Designing a nanobody against a CmcJ-like methyltransferase

Target, a CmcJ-like methyltransferase from Blumeria: MAAALTSTFYFMKKDPLHLVEKPYELNYEPQVGQPRTNMTISPVKDLSVTDIRNSKSKYSFEKNGFEVVNIDSPLTHAEYDDETKVIEVYFSKVAEVLKKFLGAERVQVFDYMVCSREMLHVPDVRADTTPQQTRKLIERMNFNEAETLLKKRHQYINVWKPLRGPVEEWPLALCDPSSVEKSDYIARDYVEVDSYIETYHLYQRPSQKWYYLSNQTEQEAWVFLQSDSKPDSKMGVPHCSIPVRQNREHKGMLRESIEVRVLAFYDEEQT

Starting nanobody, numbered sequentially rather than by an antibody scheme: QVQLQESGGGLVQPGGSLRLSCAASGTDIEYTHFGWYRQAPGKERELVASIKFYGRTRYAESVEGRFTISRDNVKNTLYLQMNSLKPEDTAMYYCRDFNSSSWGQGTQVTVSS

Folding the sequences together gives this model.
Amino acid sequence: MAAALTSTFYFMKKDPLHLVEKPYELNYEPQVGQPRTNMTISPVKDLSVTDIRNSKSKYSFEKNGFEVVNIDSPLTHAEYDDETKVIEVYFSKVAEVLKKFLGAERVQVFDYMVCSREMLHVPDVRADTTPQQTRKLIERMNFNEAETLLKKRHQYINVWKPLRGPVEEWPLALCDPSSVEKSDYIARDYVEVDSYIETYHLYQRPSQKWYYLSNQTEQEAWVFLQSDSKPDSKMGVPHCSIPVRQNREHKGMLRESIEVRVLAFYDEEQT
Amino acid sequence: QVQLQESGGGLVQPGGSLRLSCAASGTDIEYTHFGWYRQAPGKERELVASIKFYGRTRYAESVEGRFTISRDNVKNTLYLQMNSLKPEDTAMYYCRDFNSSSWGQGTQVTVSS
């Protein structure tokens, strides 16, 4: 029975205020009397997380919205600090791998984040886009081609991998969207001074099934869905980093990871 | 398609300041990853500052604390504020749209006494 651990997850708390005021978080100093957020995030302790290390073949992008894919790093560990090389070399590698993996006509890598883990907080459970936000991204990033691209089936996909492994703390946990009620996905605005994005936070429900990959290496990447334009498709895969109870005497390396975000486009409309 | 036009370069004394502008068309700077590069004579072009989708910024170590990248989404214009300029900042400065891999034509910055 060593195929699971327990951890604490941080979910949005139900609040009657959200019946009349959309959830939001401001990333700037609010005006007098305006709260920085109207959301409450609450811990849920002792949630079970299934380790798929010895059962990876049971999970697929088509079935679960997530899959472990091998990506040989085209850069040395130190080169991931060079933004030009990440954009010119790593983006190209990810696009190549994903185009073959998905059978997509086109893959557009549009964002990335390199994290060197010094934070003491667990990120909130979320999905990174809504269908409306994904359409907005396609329109704004593809200015002259937007009308054509929006008529095609499209997906927003994340690719997450360690920069060095094995991952001993703060692994990424993923929830199977088929185990999540659509009503538990709560749209919220993350508001900057001159822009905003719409993402999901989640209410917790005991039926939600969580997964992680123990001792994840720098060649093993999570590929997971955040939106799909096909009718009746899966919702975005909820995810967050979780604290793993490890040897407290461990003076190991900080978890370092790279996440890229991509838009995938397919030939002609799907049925 | 994407067109980028830099301006604001010139001759300045050490310790001085300049503000570079990059006017963009055919793209939406709010939703695009942009960078400022520079190329000194006889050297490779190097990234000095970038601003991501969502507004997160990054800087080369040689300019951190002295240069500030920003954008004006209404004017669709990218800026580089350069303070405490040094002779080693002398270079042709280029803006780049990472999404389209488009470059501007460049603007010269010369720092000399």

All structures and binding outcomes here come from a computational model, not from measurement.

1. Q: The binder's Lys52, in CDR2, rests against target Tyr112 and hydrogen-bonds to its backbone. Can a Lys52 to Tyr mutant out-bind its parent, the starting design? A: No, it is predicted to fall far short. The model cannot place the mutant reliably, so its contacts are unknown. A rigid ring may not fit where the slender lysine reaches the target's strand.

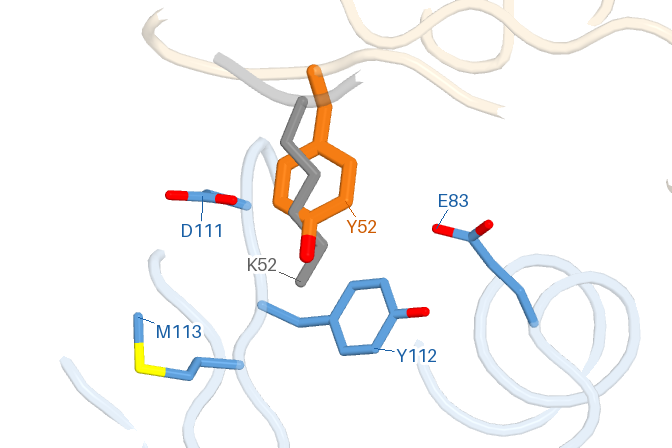
Lys52 to Tyr near target Asp111 and Tyr112, with the old side chain gray, the new one orange and target residues blue. Only one of the repeated predictions is pictured each time, with dashes for its possible hydrogen bonds; the discussion ignores those that don't recur across predictions.

2. Q: The binder's His33, in CDR1, hydrogen-bonds to target Glu83, and its Phe98, in CDR3, touches target Ile87. With His33 to Ile and Phe98 to Met, where does the mutant land relative to the parent? A: Far above it in predicted binding, and it becomes the parent. Ile33 gives up the hydrogen bond to nestle against Ile87 and Phe91 on a target helix, while Met98 keeps the Ile87 contact. Nonpolar side chains probably suit this greasy patch, though neither change can be credited alone.

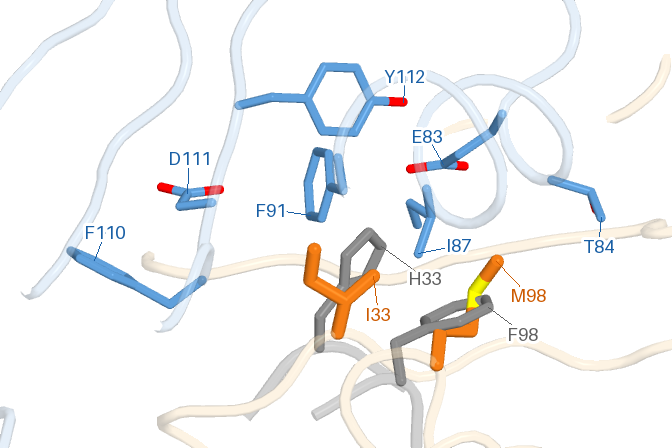
His33 to Ile and Phe98 to Met, with target Glu83, Ile87 and Phe91.

3. Q: Tyr54 in CDR2 lies against target Glu192 and Ile197. Which better describes a Tyr54 to Ala mutant: a stronger binder than the parent, or a weaker one? A: A weaker one, the model predicts. Alanine only grazes Glu192 and no longer reaches Ile197, which suggests that this position needs enough length to cover the hydrophobic isoleucine.

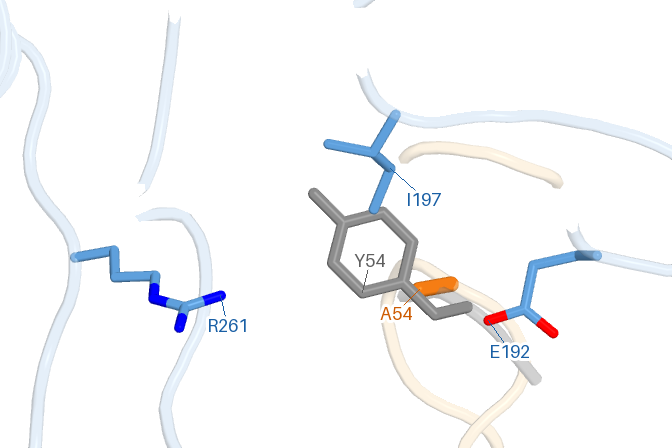
Tyr54 to Ala, with target Glu192, Ile197 and Arg261.

4. Q: Ser50 in CDR2 hydrogen-bonds to target Glu83. Can a Ser50 to Ile mutant out-bind the parent? A: No, its predicted binding falls short. Isoleucine presses on Glu83 but cannot hydrogen-bond to it. Other contacts rearrange: the binder's Arg58 gains a salt bridge to Glu83 but loses the backbone of target Asp81, and binder Ile33 leaves target Ile87. A small hydroxyl seems a better neighbor for the carboxylate than a branched hydrocarbon.

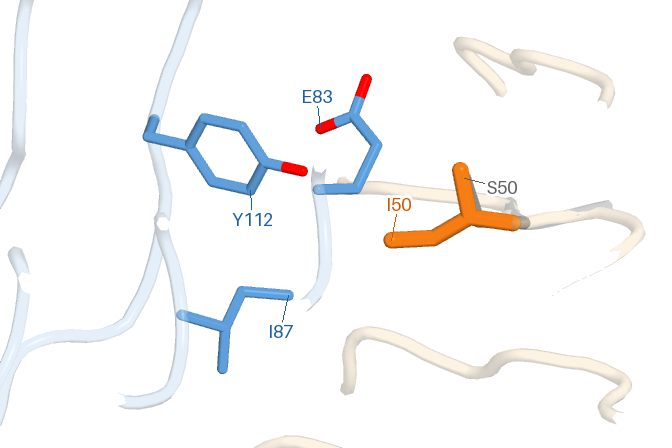
Ser50 to Ile, with target Glu83, Ile87 and Tyr112.

5. Q: Phe53 in CDR2 sits against target Phe110, Asp111 and Met141. Where does a Phe53 to Leu mutant land relative to the parent? A: Above it in predicted binding, so Leu53 is carried forward. Here leucine keeps only the Phe110 contact, so the contacts do not explain the gain. A smaller hydrophobic group may settle more easily between the target's strand and helix.

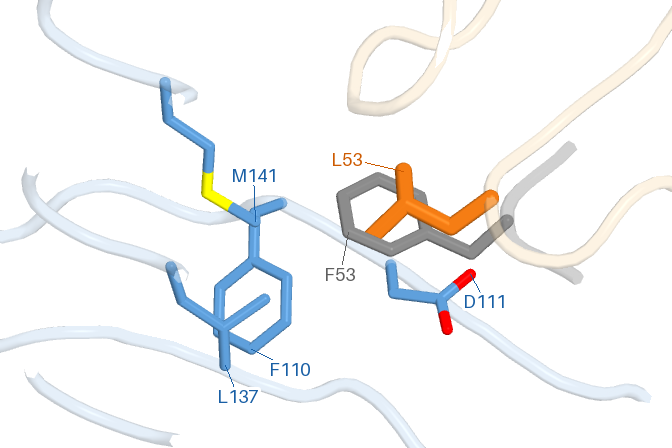
Phe53 to Leu, with target Phe110, Asp111 and Met141.

6. Q: Glu30 in CDR1 forms a salt bridge with target Arg140. Arg56 in CDR2 touches target Met113 and sits near the like charge of target Arg261. With Glu30 to Tyr and Arg56 to Gly, is the mutant a stronger binder than the parent, or a weaker one? A: A weaker one, by prediction. Tyr30 hydrogen-bonds to target Glu192 and lies along Ser195 and Ile197, while Gly56 holds no lasting contact. The new packing apparently fails to repay the lost salt bridge and Met113 contact, but the two changes cannot be separated.

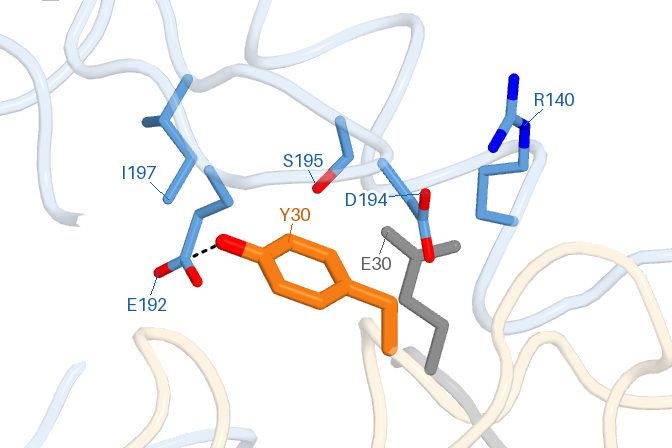
Glu30 to Tyr, with target Arg140, Glu192, Ser195 and Ile197.

7. Q: Gly26 in CDR1 brushes target Phe143, and Arg96 in CDR3 forms a salt bridge with target Glu88. Can a mutant with Gly26 to Ala and Arg96 to Gly out-bind the parent? A: No, it falls far short in the model. Ala26 still only skims Phe143, and Gly96 loses hold of the target. The missing charge pair is the likelier cause, though it is not tested alone. A new salt bridge from binder Lys52 to target Glu83 does not rescue the mutant.

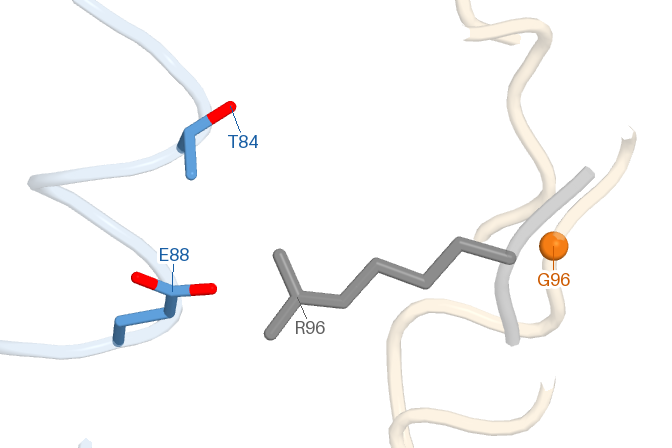
Arg96 to Gly, with target Thr84 and Glu88.

8. Q: In the current parent, Lys52 leans on target Tyr112. Where does a Lys52 to Ile mutant land? A: Far below the parent in predicted binding. As with tyrosine, no trustworthy bound arrangement emerges. Both replacements remove a flexible, positively charged chain near target Glu83 and Asp111, so reach, charge or both probably matter.

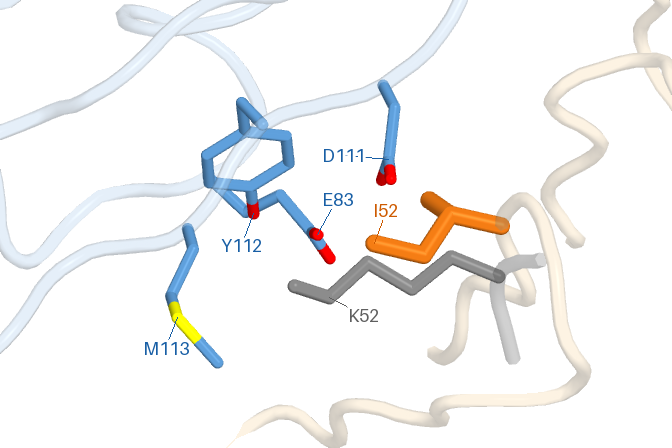
Lys52 to Ile, with target Glu83, Asp111 and Tyr112.

9. Q: In CDR2, Tyr54 touches target Ile197, while Arg58 rests on target Glu83 and hydrogen-bonds to Tyr112 and the Asp81 backbone. Do Tyr54 to Glu and Arg58 to Lys make a stronger binder than the parent, or a weaker one? A: Neither; it is predicted to bind equivalently, and the parent stays. Glu54 still reaches Ile197 and adds a salt bridge to target Arg261, whereas Lys58 keeps only the Asp81 bond. The binder's Lys52, Arg56 and Asn73 also pick up polar contacts, so gains and losses may cancel.

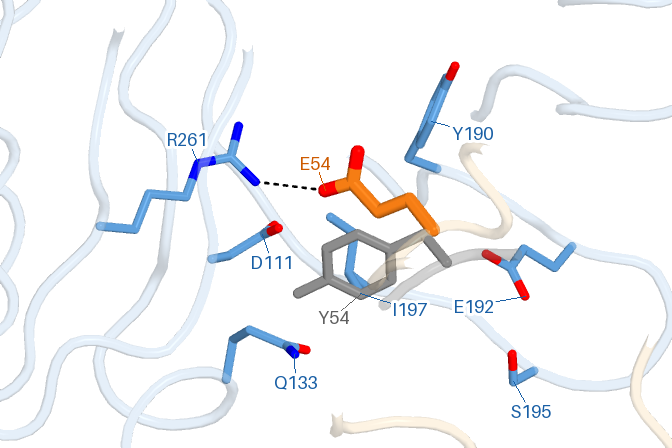
Tyr54 to Glu, with target Glu192, Ile197 and Arg261.

10. Q: The binder's Leu53 and Tyr54 cover target Phe110 and Ile197, respectively. Can a mutant with Leu53 to Met and Tyr54 to Gly out-bind the parent? A: No, its computed binding is far weaker. Met53 keeps Phe110 and adds target Leu137, but Gly54 merely grazes target Glu192. Uncovering Ile197 probably hurts, as the earlier alanine suggests, and glycine may also loosen the loop. Methionine's share is unknown.

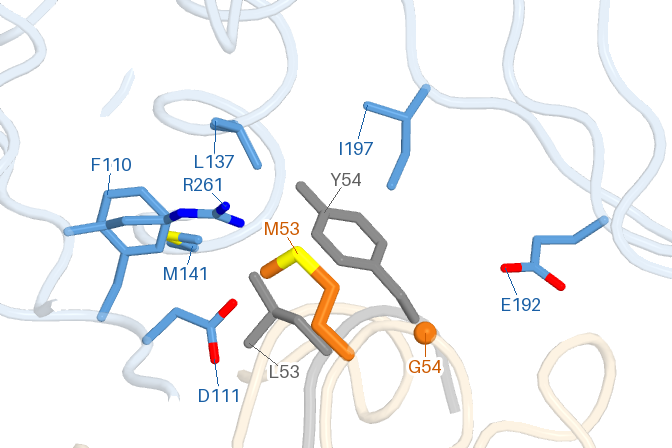
Leu53 to Met and Tyr54 to Gly, with target Phe110, Leu137 and Ile197.

11. Q: Tyr31 in CDR1 hydrogen-bonds to target Lys136 and lies across Leu137, Arg140 and Met141 on the same helix. Asn99 in CDR3 just reaches target Val109 and Phe110. With Tyr31 to Asn and Asn99 to Asp, where does the mutant land relative to the parent? A: Far below it, by prediction, with a complex too uncertain to read contacts from. Removing the broad ring from the helix could be costly, as could putting a charge beside nonpolar residues.

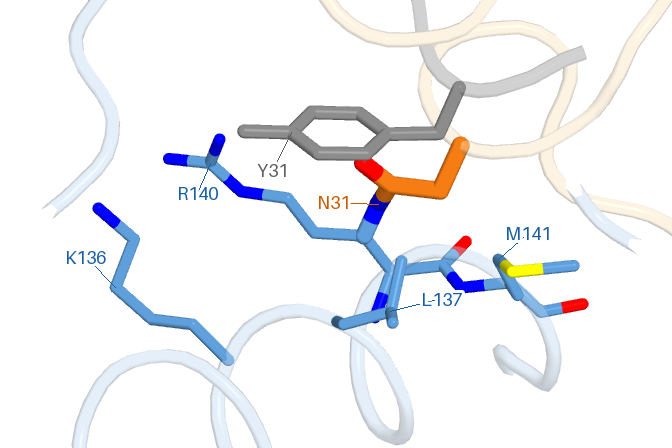
Tyr31 to Asn, with target Lys136, Leu137, Arg140 and Met141.

12. Q: The binder's Arg56 touches target Met113 but lies close to the positive target Arg261. Which better describes an Arg56 to Asp mutant: stronger than the parent, or weaker? A: Weaker, in the model. Aspartate makes no persistent contact with the target. It is probably too short to cover Met113 or pair with Arg261, so reversing the charge brings no net benefit.

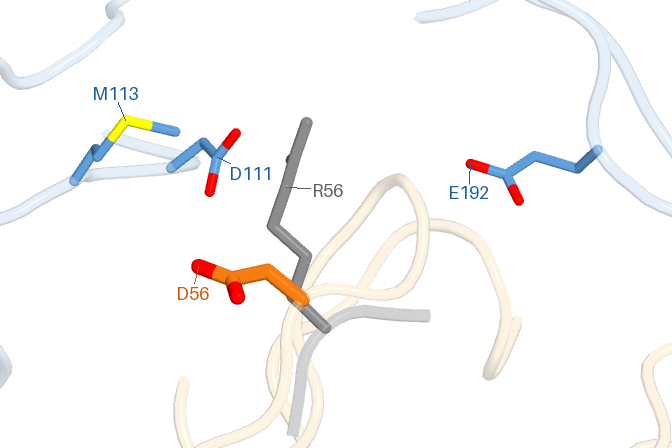
Arg56 to Asp, with target Asp111, Met113 and Glu192.

13. Q: Gly26 in CDR1 makes only glancing contact with Phe143 in a target loop. Can a Gly26 to His mutant out-bind the parent? A: No, the prediction is a tie, and glycine stays. Histidine does settle against Phe143, but this contact may be too exposed to solvent to add much.

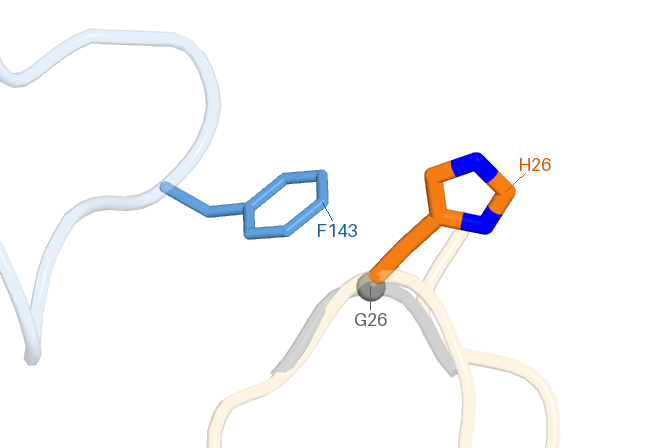
Gly26 to His, with target Phe143.

14. Q: Asn99 in CDR3 scarcely meets target Val109 and Phe110. Where does an Asn99 to Leu mutant land relative to the parent? A: Above it in predicted binding, and it becomes the parent. Leucine fits against target Phe91 and Phe110, probably extending the hydrophobic contact made by the binder's Ile33 and Leu53. Elsewhere, framework Asn73 gains a hydrogen bond to target Asp194, and binder Lys52 stops packing against target Tyr112.

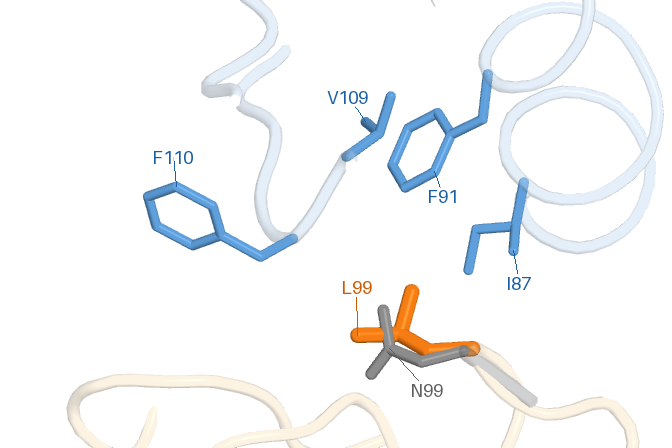
Asn99 to Leu, with target Phe91, Val109 and Phe110.

15. Q: In CDR2, Lys52 now hydrogen-bonds to the backbone of target Tyr112, and Gly55 has no regular partner. Do Lys52 to Arg and Gly55 to Ser make a stronger binder than the parent, or a weaker one? A: Neither; predicted binding is about equal, and the parent stays. Arg52 keeps the backbone bond, rests on Tyr112 and forms salt bridges with target Glu83 and Asp111, while Ser55 remains unengaged. This fits a need for a long, positive side chain at 52, though the extra bridges bring no evident gain.

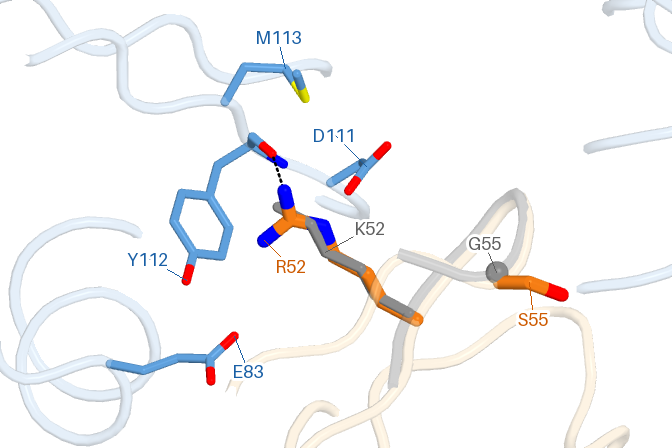
Lys52 to Arg and Gly55 to Ser, with target Glu83, Asp111 and Tyr112.

16. Q: The binder's Leu99 sits against target Phe91 and Phe110. Can a Leu99 to Phe mutant out-bind the parent? A: No, it is predicted to fall short. The ring touches the same partners, but the binder's Ile33, Arg56 and Glu30 lose contacts with target Phe91, Met113 and Ser195, respectively. The extra bulk may nudge the rest of the interface out of position.

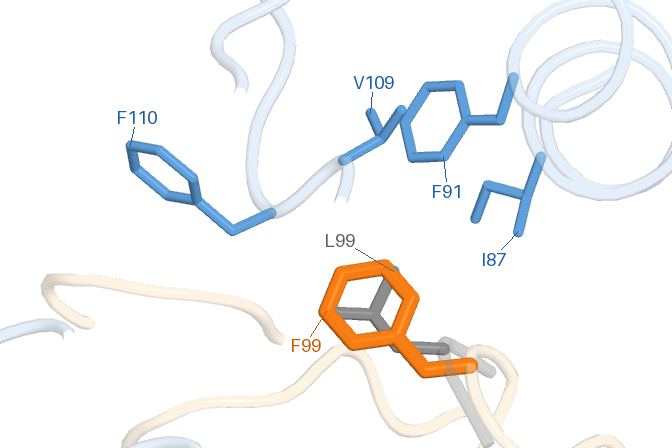
Leu99 to Phe, with target Ile87, Phe91 and Phe110.

The best design overall carries His33 to Ile, Phe53 to Leu, Phe98 to Met and Asn99 to Leu. It is predicted to bind far better than the start, with a confidently modelled interface.

Final sequence: QVQLQESGGGLVQPGGSLRLSCAASGTDIEYTIFGWYRQAPGKERELVASIKLYGRTRYAESVEGRFTISRDNVKNTLYLQMNSLKPEDTAMYYCRDMLSSSWGQGTQVTVSS

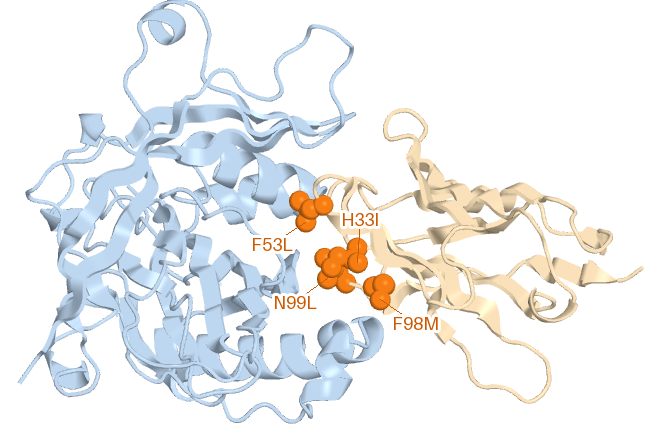
The final complex, with the target pale blue, the binder pale orange and side chains that differ from the start as orange spheres.

The predictions favor medium-sized, nonaromatic hydrophobic side chains at binder positions 33, 53, 98 and 99, covering target Ile87, Phe91 and Phe110. Beside these, they favor keeping binder Tyr31 on the target helix around Leu137, and a side chain at 54 long enough to reach target Ile197.

The favored polar contacts are a small hydrogen-bond donor at 50 for target Glu83, lysine or arginine at 52 for the backbone of target Tyr112, and arginine at 56 reaching target Asp111 and Met113. The salt bridges from binder Glu30 to target Arg140 and from binder Arg96 to target Glu88 also look worth keeping, although the evidence for them, as for Tyr31, comes from paired changes. The predictions argue against uncharged bulk at 50 or 52, tiny residues at 54, a short acid at 56 and phenylalanine at 99.